# A minibinder for an actinomycete SUKH-4 immunity protein

The target is the SUKH-4 immunity protein of a toxin-antitoxin system from Actinomycetes, possibly one domain of it.

Target sequence: MGYDIEFMEKKPGQSWEEAMDAWEARAEGPDVHTRPPNWDLVVTRLRELLGDISVEENPPEWEIYHSPAKILVSCISGEWSLSVPYWFEGDAARSVTERILAICEIIESATGLRAHDPQLGEAVLSEEWTTEQAASMFDLVAGALRKRARQTRSTSVIASLFRNRLRGARRL

Starting binder, the first reference: MRERLTFEEFRRRAGRPVRDVFPYVDEEDRRAIIEDLYEGARDIFRRRFTGEMSSREFRREFRRLLASYQRKLLQ

Predicted structure:
């Protein structure tokens, strides 16, 4: 997948594990088709930060997409998230992770939800989370994807692997 | 028929997610991934369209499916 940030309620004294369990339980509730209360504020702030953005409103889904950095911010039935695919390495990864931090500040301020980074196991707005650590994850994963894709390109092994897996008896 | 997602509709929905998850894959391989993904995702999409699955559950299941494809590539 990509570098994903989850936003959830976090009560004083509650562990992140407890907060994630409680938040996950809410996911099985019915769809919420009402516009998020702070949607317009988040759109305004993200346009100021990122420049051109595309905004799609398809209840129960609301999306903000910034194409140059492939940043997707979404709210689905009241659940906010931020996702960036592993396209970036080096200086670009550092630039993107700085944008991730800024976006998390905006969403936390607008919603009161806490931004959690499951790749690093930390809250984004904590002393334990750094843009250097996040950028290193981009270097690691994007580099691995690039290397593997080049190793298989000439034989279309990728397509063969997936077609065989669908026909394989071990998966139903 | 009315509760099925056509391949063409699926291609439109899956295009960006597949490109983003597999940045270094050529067009032929991307097309094969989308064709394979369509077959693997049919039940998830049917359950979403019929209301058996919430929007949040659908996102988790579709992301899990995409992650499995990415994991296969990285092996």
């Amino acid at each position: 997948m990509g570098y994903d940030i989850e936003f959830m309620e976090k009560k004083p004294g509650q562990s992140w594990e407890e907060a994630m369990d409680a938040w996950e339980a809410r996911a099985e509730g019915p769809d919420v088709h009402t516009r998020p209360p702070n949607w317009d504020l988040v759109v305004t702030r993200l346009r100021e930060l990122l420049g051109d953005i595309s905004v799609e409103e398809n209840p129960p889904e609301w999306e903000i997409y910034h194409s140059p950095a492939k940043i997707l911010v979404s709210c689905i039935s009241g659940e906010w998230s931020l996702s960036v695919p592993y396209w970036f390495e080096g200086d670009a990864a550092r630039s993107v992770t700085e944008r991730i931090l800024a976006i998390c500040e905006i969403i936390e301020s607008a919603t009161g939800l806490r931004a959690h980074d499951p790749q690093l196991g930390e809250a984004v707005l904590s002393e334990e989370w750094t843009t250097e650590q996040a950028a290193s994850m981009f270097d690691l994963v994007a580099g691995a994807l690039r290397k593997r894709a080049r190793q298989t390109r000439s034989t279309s092994v990728i397509a063969s692997l997936f077609r065989n897996r669908l026909r394989g008896a071990r998966r139903l | 028929m009315r509760e099925r997602l056509t391949f063409e509709e699926f291609r439109r929905r899956a295009g960006r997610p597949v490109r983003d998850v597999f940045p270094y894959v050529d067009e032929e391989d991307r097309r094969a991934i989308i064709e394979d993904l369509y077959e693997g995702a049919r039940d998830i999409f049917r359950r979403r369209f019929t209301g058996e699955m919430s929007s949040r559950e659908f996102r988790r299941e579709f992301r899990r499916l995409l992650a499995s494809y990415q994991r296969k590539l990285l092996q």

The structures are computed models, and every effect on binding described here is a computer's estimate that no experiment has checked.

## 1. R16Y and P23T

R16 sits on the binder's helix 1, and P23 in the loop that follows. Are R16Y and P23T, made together, predicted to help or hurt?

They are predicted to hurt. In the reference, R16 forms a salt bridge with the target's E63 and packs against its Y65. Y16 makes only slight contact with E63 and L72. T23 still rests on the target's W87, as P23 did, but the whole binder shifts in its modelled pose. A likely reason is that tyrosine has no positive charge to pair with E63, though P23T may share the blame. The starting design remains the reference.

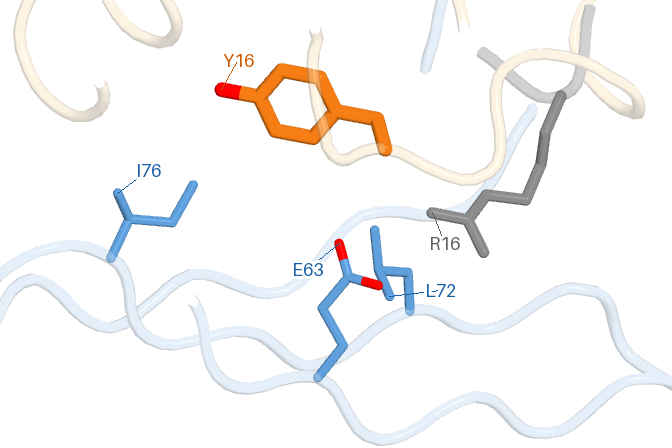
Close-up of R16Y with the old binder laid onto the new pose, old side chain gray, new one orange, and target residues E63, L72 and I76 blue. Dashes in these pictures mark polar contacts in a single prediction; the description keeps to bonds found in a majority of the models.

## 2. R19Y and V21K

Both positions are on helix 1 of the binder. Would R19Y plus V21K tighten or loosen the predicted grip on the target?

Loosen it, according to the model. R19 offers a backbone hydrogen bond to the target's W87; Y19 loses that bond and packs on W87 instead. V21 has only light contact with the target's M1 and L145, whereas K21 packs on M1 and its side chain hydrogen-bonds to M1's backbone. The new contacts look respectable, so they do not explain the result, and the pair cannot be separated. The reference is unchanged.

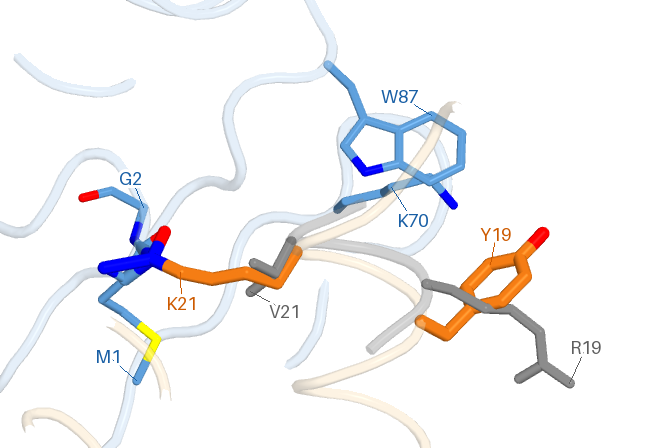
Close-up of V21K and R19Y with target residues M1, G2, K70 and W87.

## 3. D36F

D36 is on helix 2. Would the D36F variant be predicted to bind the target better or worse than the reference?

Worse than the reference, by prediction. D36 packs on the target's F162. F36 keeps that contact and adds R165, so the contacts alone would not have foretold a loss. One inference is that a large, greasy ring suits this spot less well than a small polar side chain. D36 stays.

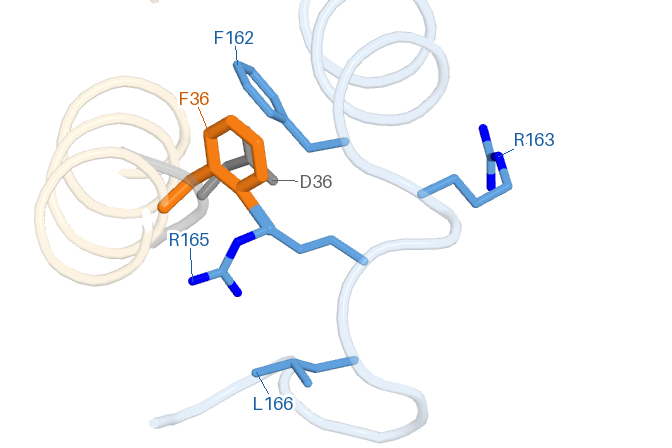
Close-up of D36F with target residues F162, R163, R165 and L166.

## 4. R63E

R63 lies on helix 3. Is R63E predicted to help or hurt?

It is predicted to hurt. R63 packs on the target's M1, while E63 of the binder scarcely meets it. The mutation also replaces a positive charge with a negative one close to the target's acidic D4, so repulsion between like charges is a reasonable inference. This is a single mutation, so the effect belongs to position 63 alone. The reference keeps R63.

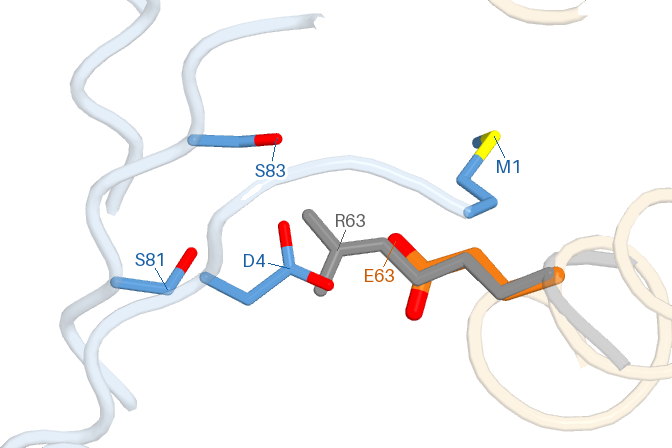
Close-up of R63E with target residues M1, D4, S81 and S83.

## 5. S55A

S55 is at the start of helix 3. Would S55A tighten or loosen the predicted grip?

Tighten it, the model says. The side chain of S55 hydrogen-bonds to the target's D31 and S77, and A55 gives up both bonds. What survives is the hydrogen bond from the binder's own backbone to D31. Perhaps the serine's bonds did not repay the cost of stripping water from its polar group. With nothing else changed, the predicted gain is S55A's own, and this variant becomes the reference.

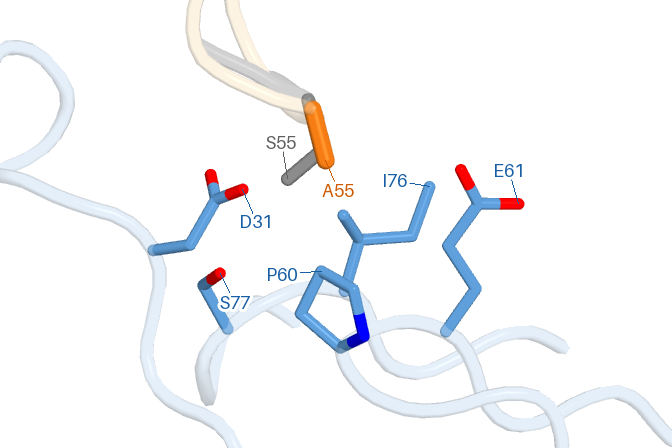
Close-up of S55A with target residues D31, P60, E61, I76 and S77.

## 6. P23M and Y24I

These neighbors occupy the loop between helices 1 and 2. Would a variant with P23M and Y24I be predicted to bind better or worse than the reference?

Worse than the reference, in the model's estimate. P23 packs on the target's W87 and L145, but M23 keeps only W87. Y24 hydrogen-bonds to E89 and packs on L145, R146 and A149; I24 trades all of that for W87. The pose shifts too, and although two new salt bridges form elsewhere, the one between the binder's D36 and the target's R165 is lost. Isoleucine lacks tyrosine's broad aromatic face, which may be why so much packing disappears. Both mutations are dropped.

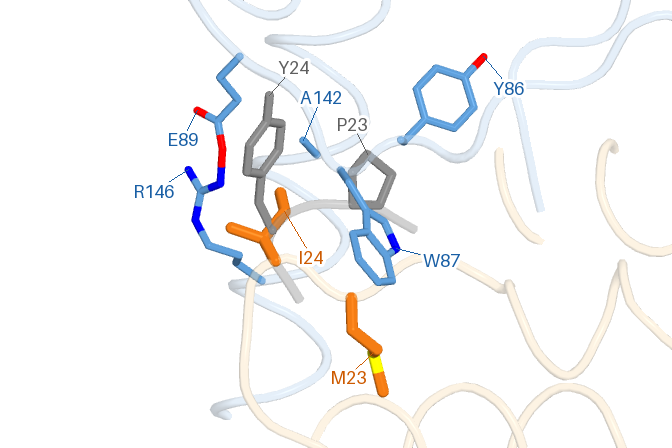
Close-up of Y24I and P23M, the old binder laid onto the new pose, with target residues Y86, W87, E89, A142 and R146.

## 7. E57L and L73W

Position 57 is near the start of helix 3 and position 73 near its end. Are E57L and L73W together predicted to help or hurt?

They are predicted to help. E57 has no lasting contact with the target in the reference, while L57 packs on A27. L73 packs on the target's R148; W73 covers L145, R148, A149 and L161, and keeps the backbone hydrogen bond to R148. Elsewhere, R59 gains a salt bridge with E6, and R60 gains packing on W23 and a hydrogen bond to its backbone. The likely reason is that larger nonpolar side chains cover more of the target's nonpolar surface, but how the two mutations share the gain is unknown. This variant is the new reference.

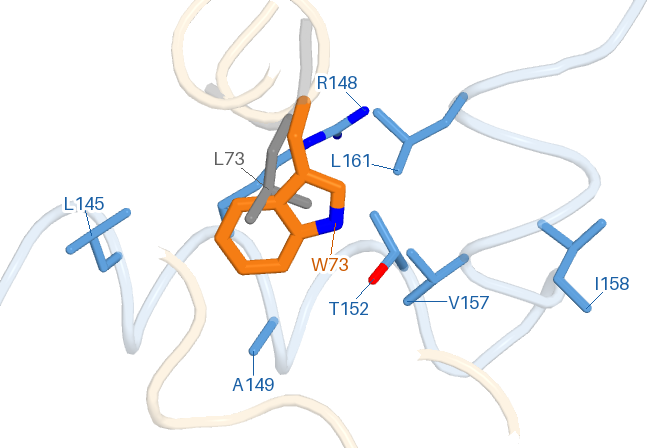
Close-up of L73W with target residues L145, R148, A149, T152, V157, I158 and L161.

## 8. R56L and R60W

Both arginines are on helix 3. Would R56L plus R60W tighten or loosen the predicted grip?

Loosen it, on the computed evidence. The side chain of R56 hydrogen-bonds to the backbone of the target's R26 and P30; L56 still packs on A27, I76 and E79 but loses those bonds. R60 pairs with E79 and bonds to the backbone of W23 and E24, whereas W60 merely packs on W23. The binder's R63 also loses its salt bridge with D4. Neither replacement carries a charge to answer the target's acidic groups, a plausible cause, though the two are not tested apart. The arginines stay in the reference.

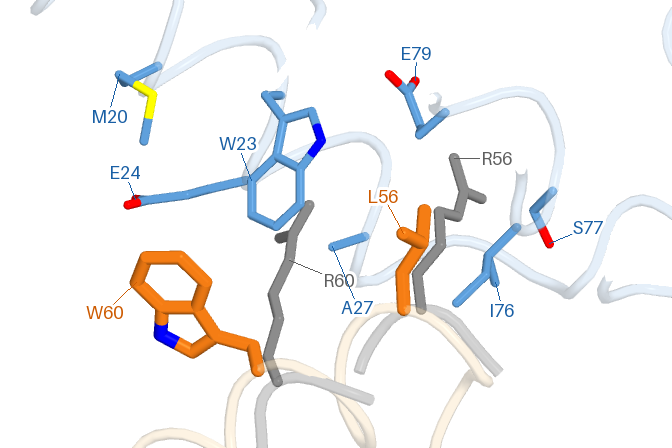
Close-up of R56L and R60W with target residues M20, W23, E24, A27, I76, S77 and E79.

## 9. R63K

Position 63 comes up again, this time with its charge preserved. Would the R63K variant be predicted to bind better or worse than the reference?

Neither; the prediction is about the same. R63 packs on the target's M1 and forms a salt bridge with D4. K63 gives up the packing but pairs with both D4 and E6. Keeping the positive charge beside these acids probably explains the even result. With no predicted gain, R63 is retained.

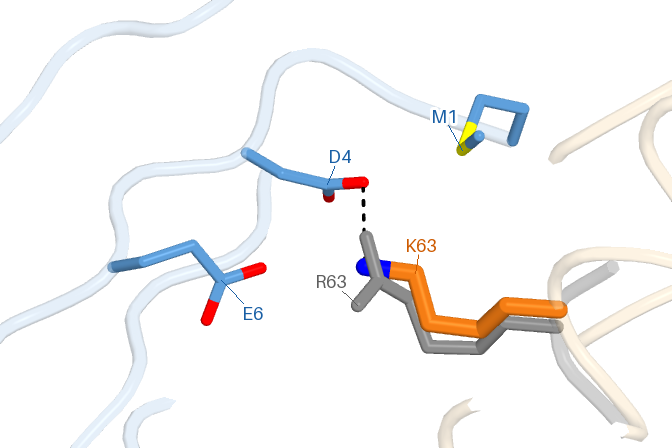
Close-up of R63K with target residues M1, D4 and E6.

## 10. A67E and W73Y

Both positions are on helix 3. Are A67E and W73Y predicted to help or hurt?

Neither; the predicted binding hardly changes. E67 packs on the target's M1, just as A67 does. Y73 holds on to L145 and R148 and keeps the backbone hydrogen bond to R148. It loses packing on A149 and L161, but gains I158 and a side-chain hydrogen bond to A149's backbone. One aromatic residue seems able to stand in for another here, unless the two mutations offset each other. The reference is unchanged.

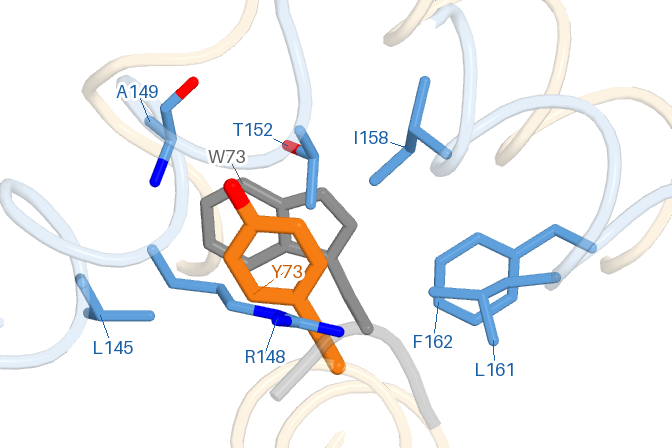
Close-up of W73Y with target residues L145, R148, A149, T152, I158, L161 and F162.

## 11. Y24F and D36S

Position 24 is in the first loop and position 36 on helix 2. Would Y24F with D36S tighten or loosen the predicted grip?

Tighten it, by the model's estimate. F24 loses tyrosine's hydrogen bond to the target's E89 and its packing on A149, but keeps L145 and R146 and adds W87 and A142. D36 packs on F162 and forms a salt bridge with R165; S36 swaps both for a side-chain hydrogen bond to F162's backbone. A fully nonpolar ring may simply suit the greasy surroundings of position 24. The two mutations arrive together, so neither can claim the gain. This variant becomes the reference.

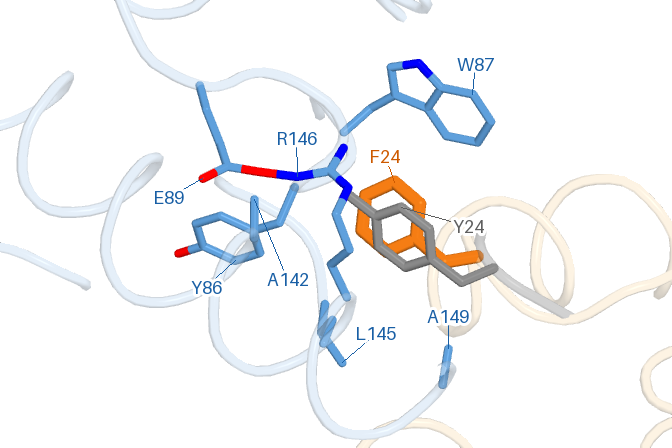
Close-up of Y24F with target residues Y86, W87, E89, A142, L145, R146 and A149.

## 12. I33V and A55Q

I33 is on helix 2, and A55 opens helix 3. Would this variant be predicted to bind better or worse than the reference?

Neither; it is predicted to be about equal. V33 packs on the target's F162, as I33 does. Q55 keeps the backbone hydrogen bond to D31, packs on P60 and I76, and hydrogen-bonds to E61. Meanwhile, the binder's R59 loses its salt bridge with E79. The cost of burying a polar side chain may cancel its new contacts. I33 and A55 remain.

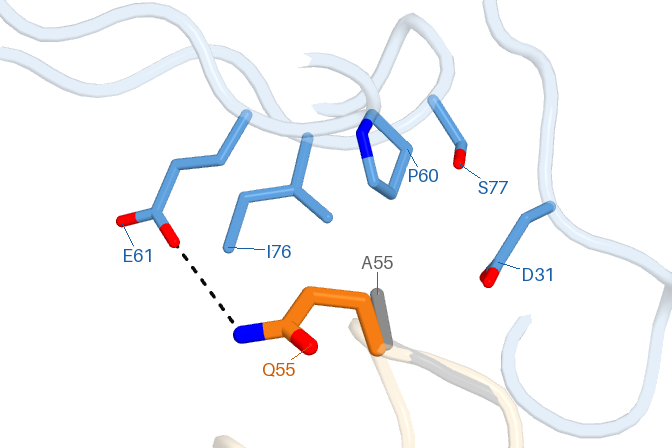
Close-up of A55Q with target residues D31, P60, E61, I76 and S77.

## 13. P23F and R63N

One mutation is in the first loop, the other on helix 3. Are P23F and R63N predicted to help or hurt?

They are predicted to hurt. F23 packs on the target's Y86, W87 and R146 but loses L145, and its neighbor F24 is pulled off W87, A142 and R146. N63 has no steady contact, so the packing on M1 and the salt bridge with D4 both vanish. Asparagine is neutral and cannot replace that charge pairing, which probably contributes, but the loop's rearrangement may matter as well. The reference stands.

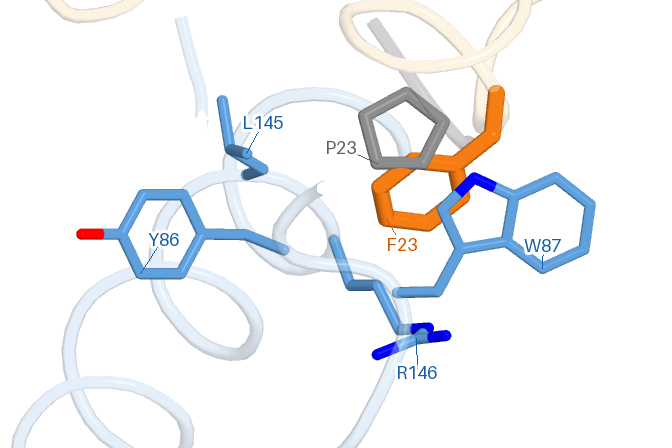
Close-up of P23F with target residues Y86, W87, L145 and R146.

## 14. K72R

K72 is near the end of helix 3. Would K72R tighten or loosen the predicted grip?

Neither, likely. K72 has only glancing contact with the target's F162 and R165. R72 packs on F162 and its side chain hydrogen-bonds to the backbone of L161, yet the prediction barely moves. The added contacts do not explain why they bring no benefit; the charge, at least, is the same. K72 stays.

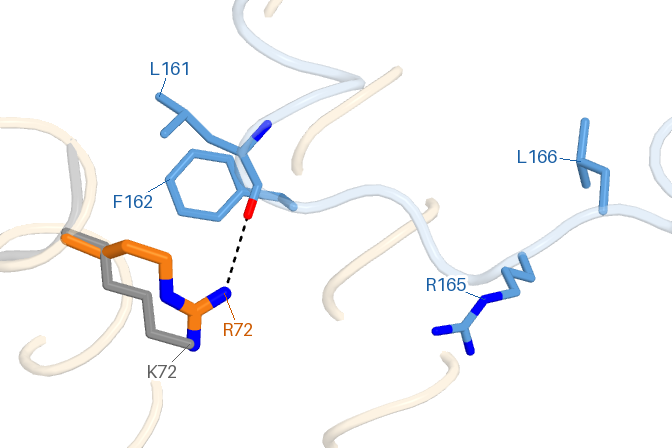
Close-up of K72R with target residues L161, F162, R165 and L166.

## 15. D29E and R64D

D29 is on helix 2 and R64 on helix 3. Would this variant be predicted to bind better or worse than the reference?

Neither; about the same, says the model. E29 packs on the target's I158, as D29 does, and also on R153. R64 has only faint contact with E24, and D64 has none that lasts. The binder's R56 loses a hydrogen bond to G29's backbone. Position 29 keeps its negative charge and position 64 contributes little, which fits a flat result. The reference is kept.

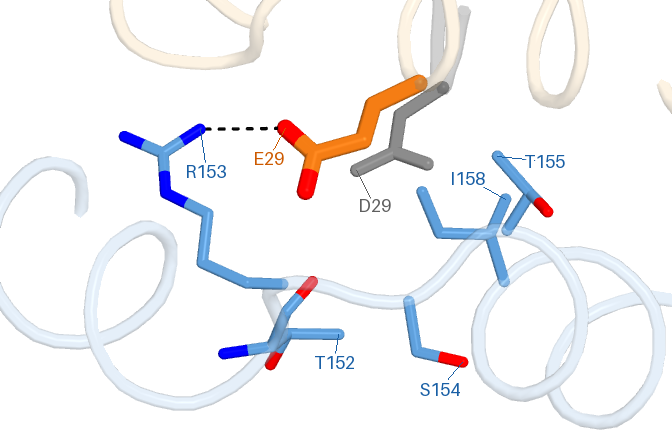
Close-up of D29E with target residues T152, R153, S154, T155 and I158.

## The best design

The overall best is the reference set by Y24F and D36S. It carries S55A, E57L, L73W, Y24F and D36S, and is predicted to bind far better than the starting design.

Final binder: MRERLTFEEFRRRAGRPVRDVFPFVDEEDRRAIIESLYEGARDIFRRRFTGEMSARLFRREFRRLLASYQRKWLQ

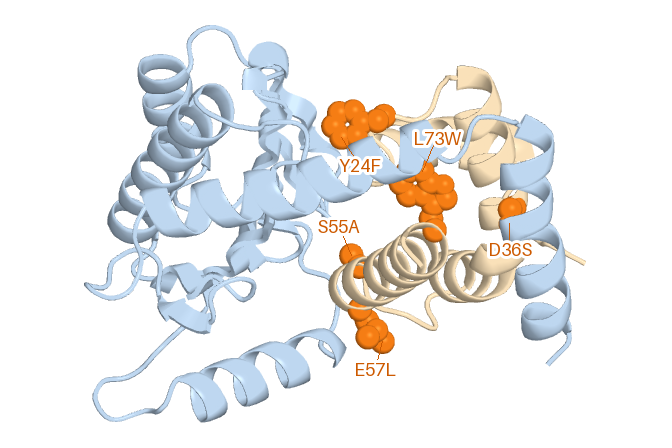
The whole final complex, with the target pale blue, the binder pale orange, and the side chains that differ from the start shown as orange spheres.

## What this target wants from a binder

The predictions favor positive charge on helix 3, facing the target's acidic strands. Position 63 is the clearest case: arginine and lysine come out level, glutamate alone is worse, and asparagine is worse in company with P23F. R56 and R60 also look worth keeping, since replacing both with nonpolar residues is predicted to hurt, though their separate shares are unknown. On helix 1, R16 may play a similar part opposite E63.

Around W87, A142, L145 and R148, the predictions favor aromatic side chains at positions 24 and 73. Phenylalanine at 24 and tryptophan at 73 both belong to improved variants, and tyrosine at 73 holds level, but each was tried alongside another mutation. Proline looks best left at 23: threonine, methionine and phenylalanine all appear in worse variants, again never alone.

Some positions ask for restraint. Alanine at 55 is enough, because the backbone supplies the bond to D31. Position 36 does not favor phenylalanine, while serine there is part of a predicted gain. Changes at 29, 33, 64, 67 and 72 make little predicted difference. Above all, a longer list of contacts is no guarantee: D36F and K72R both add contacts without any predicted benefit.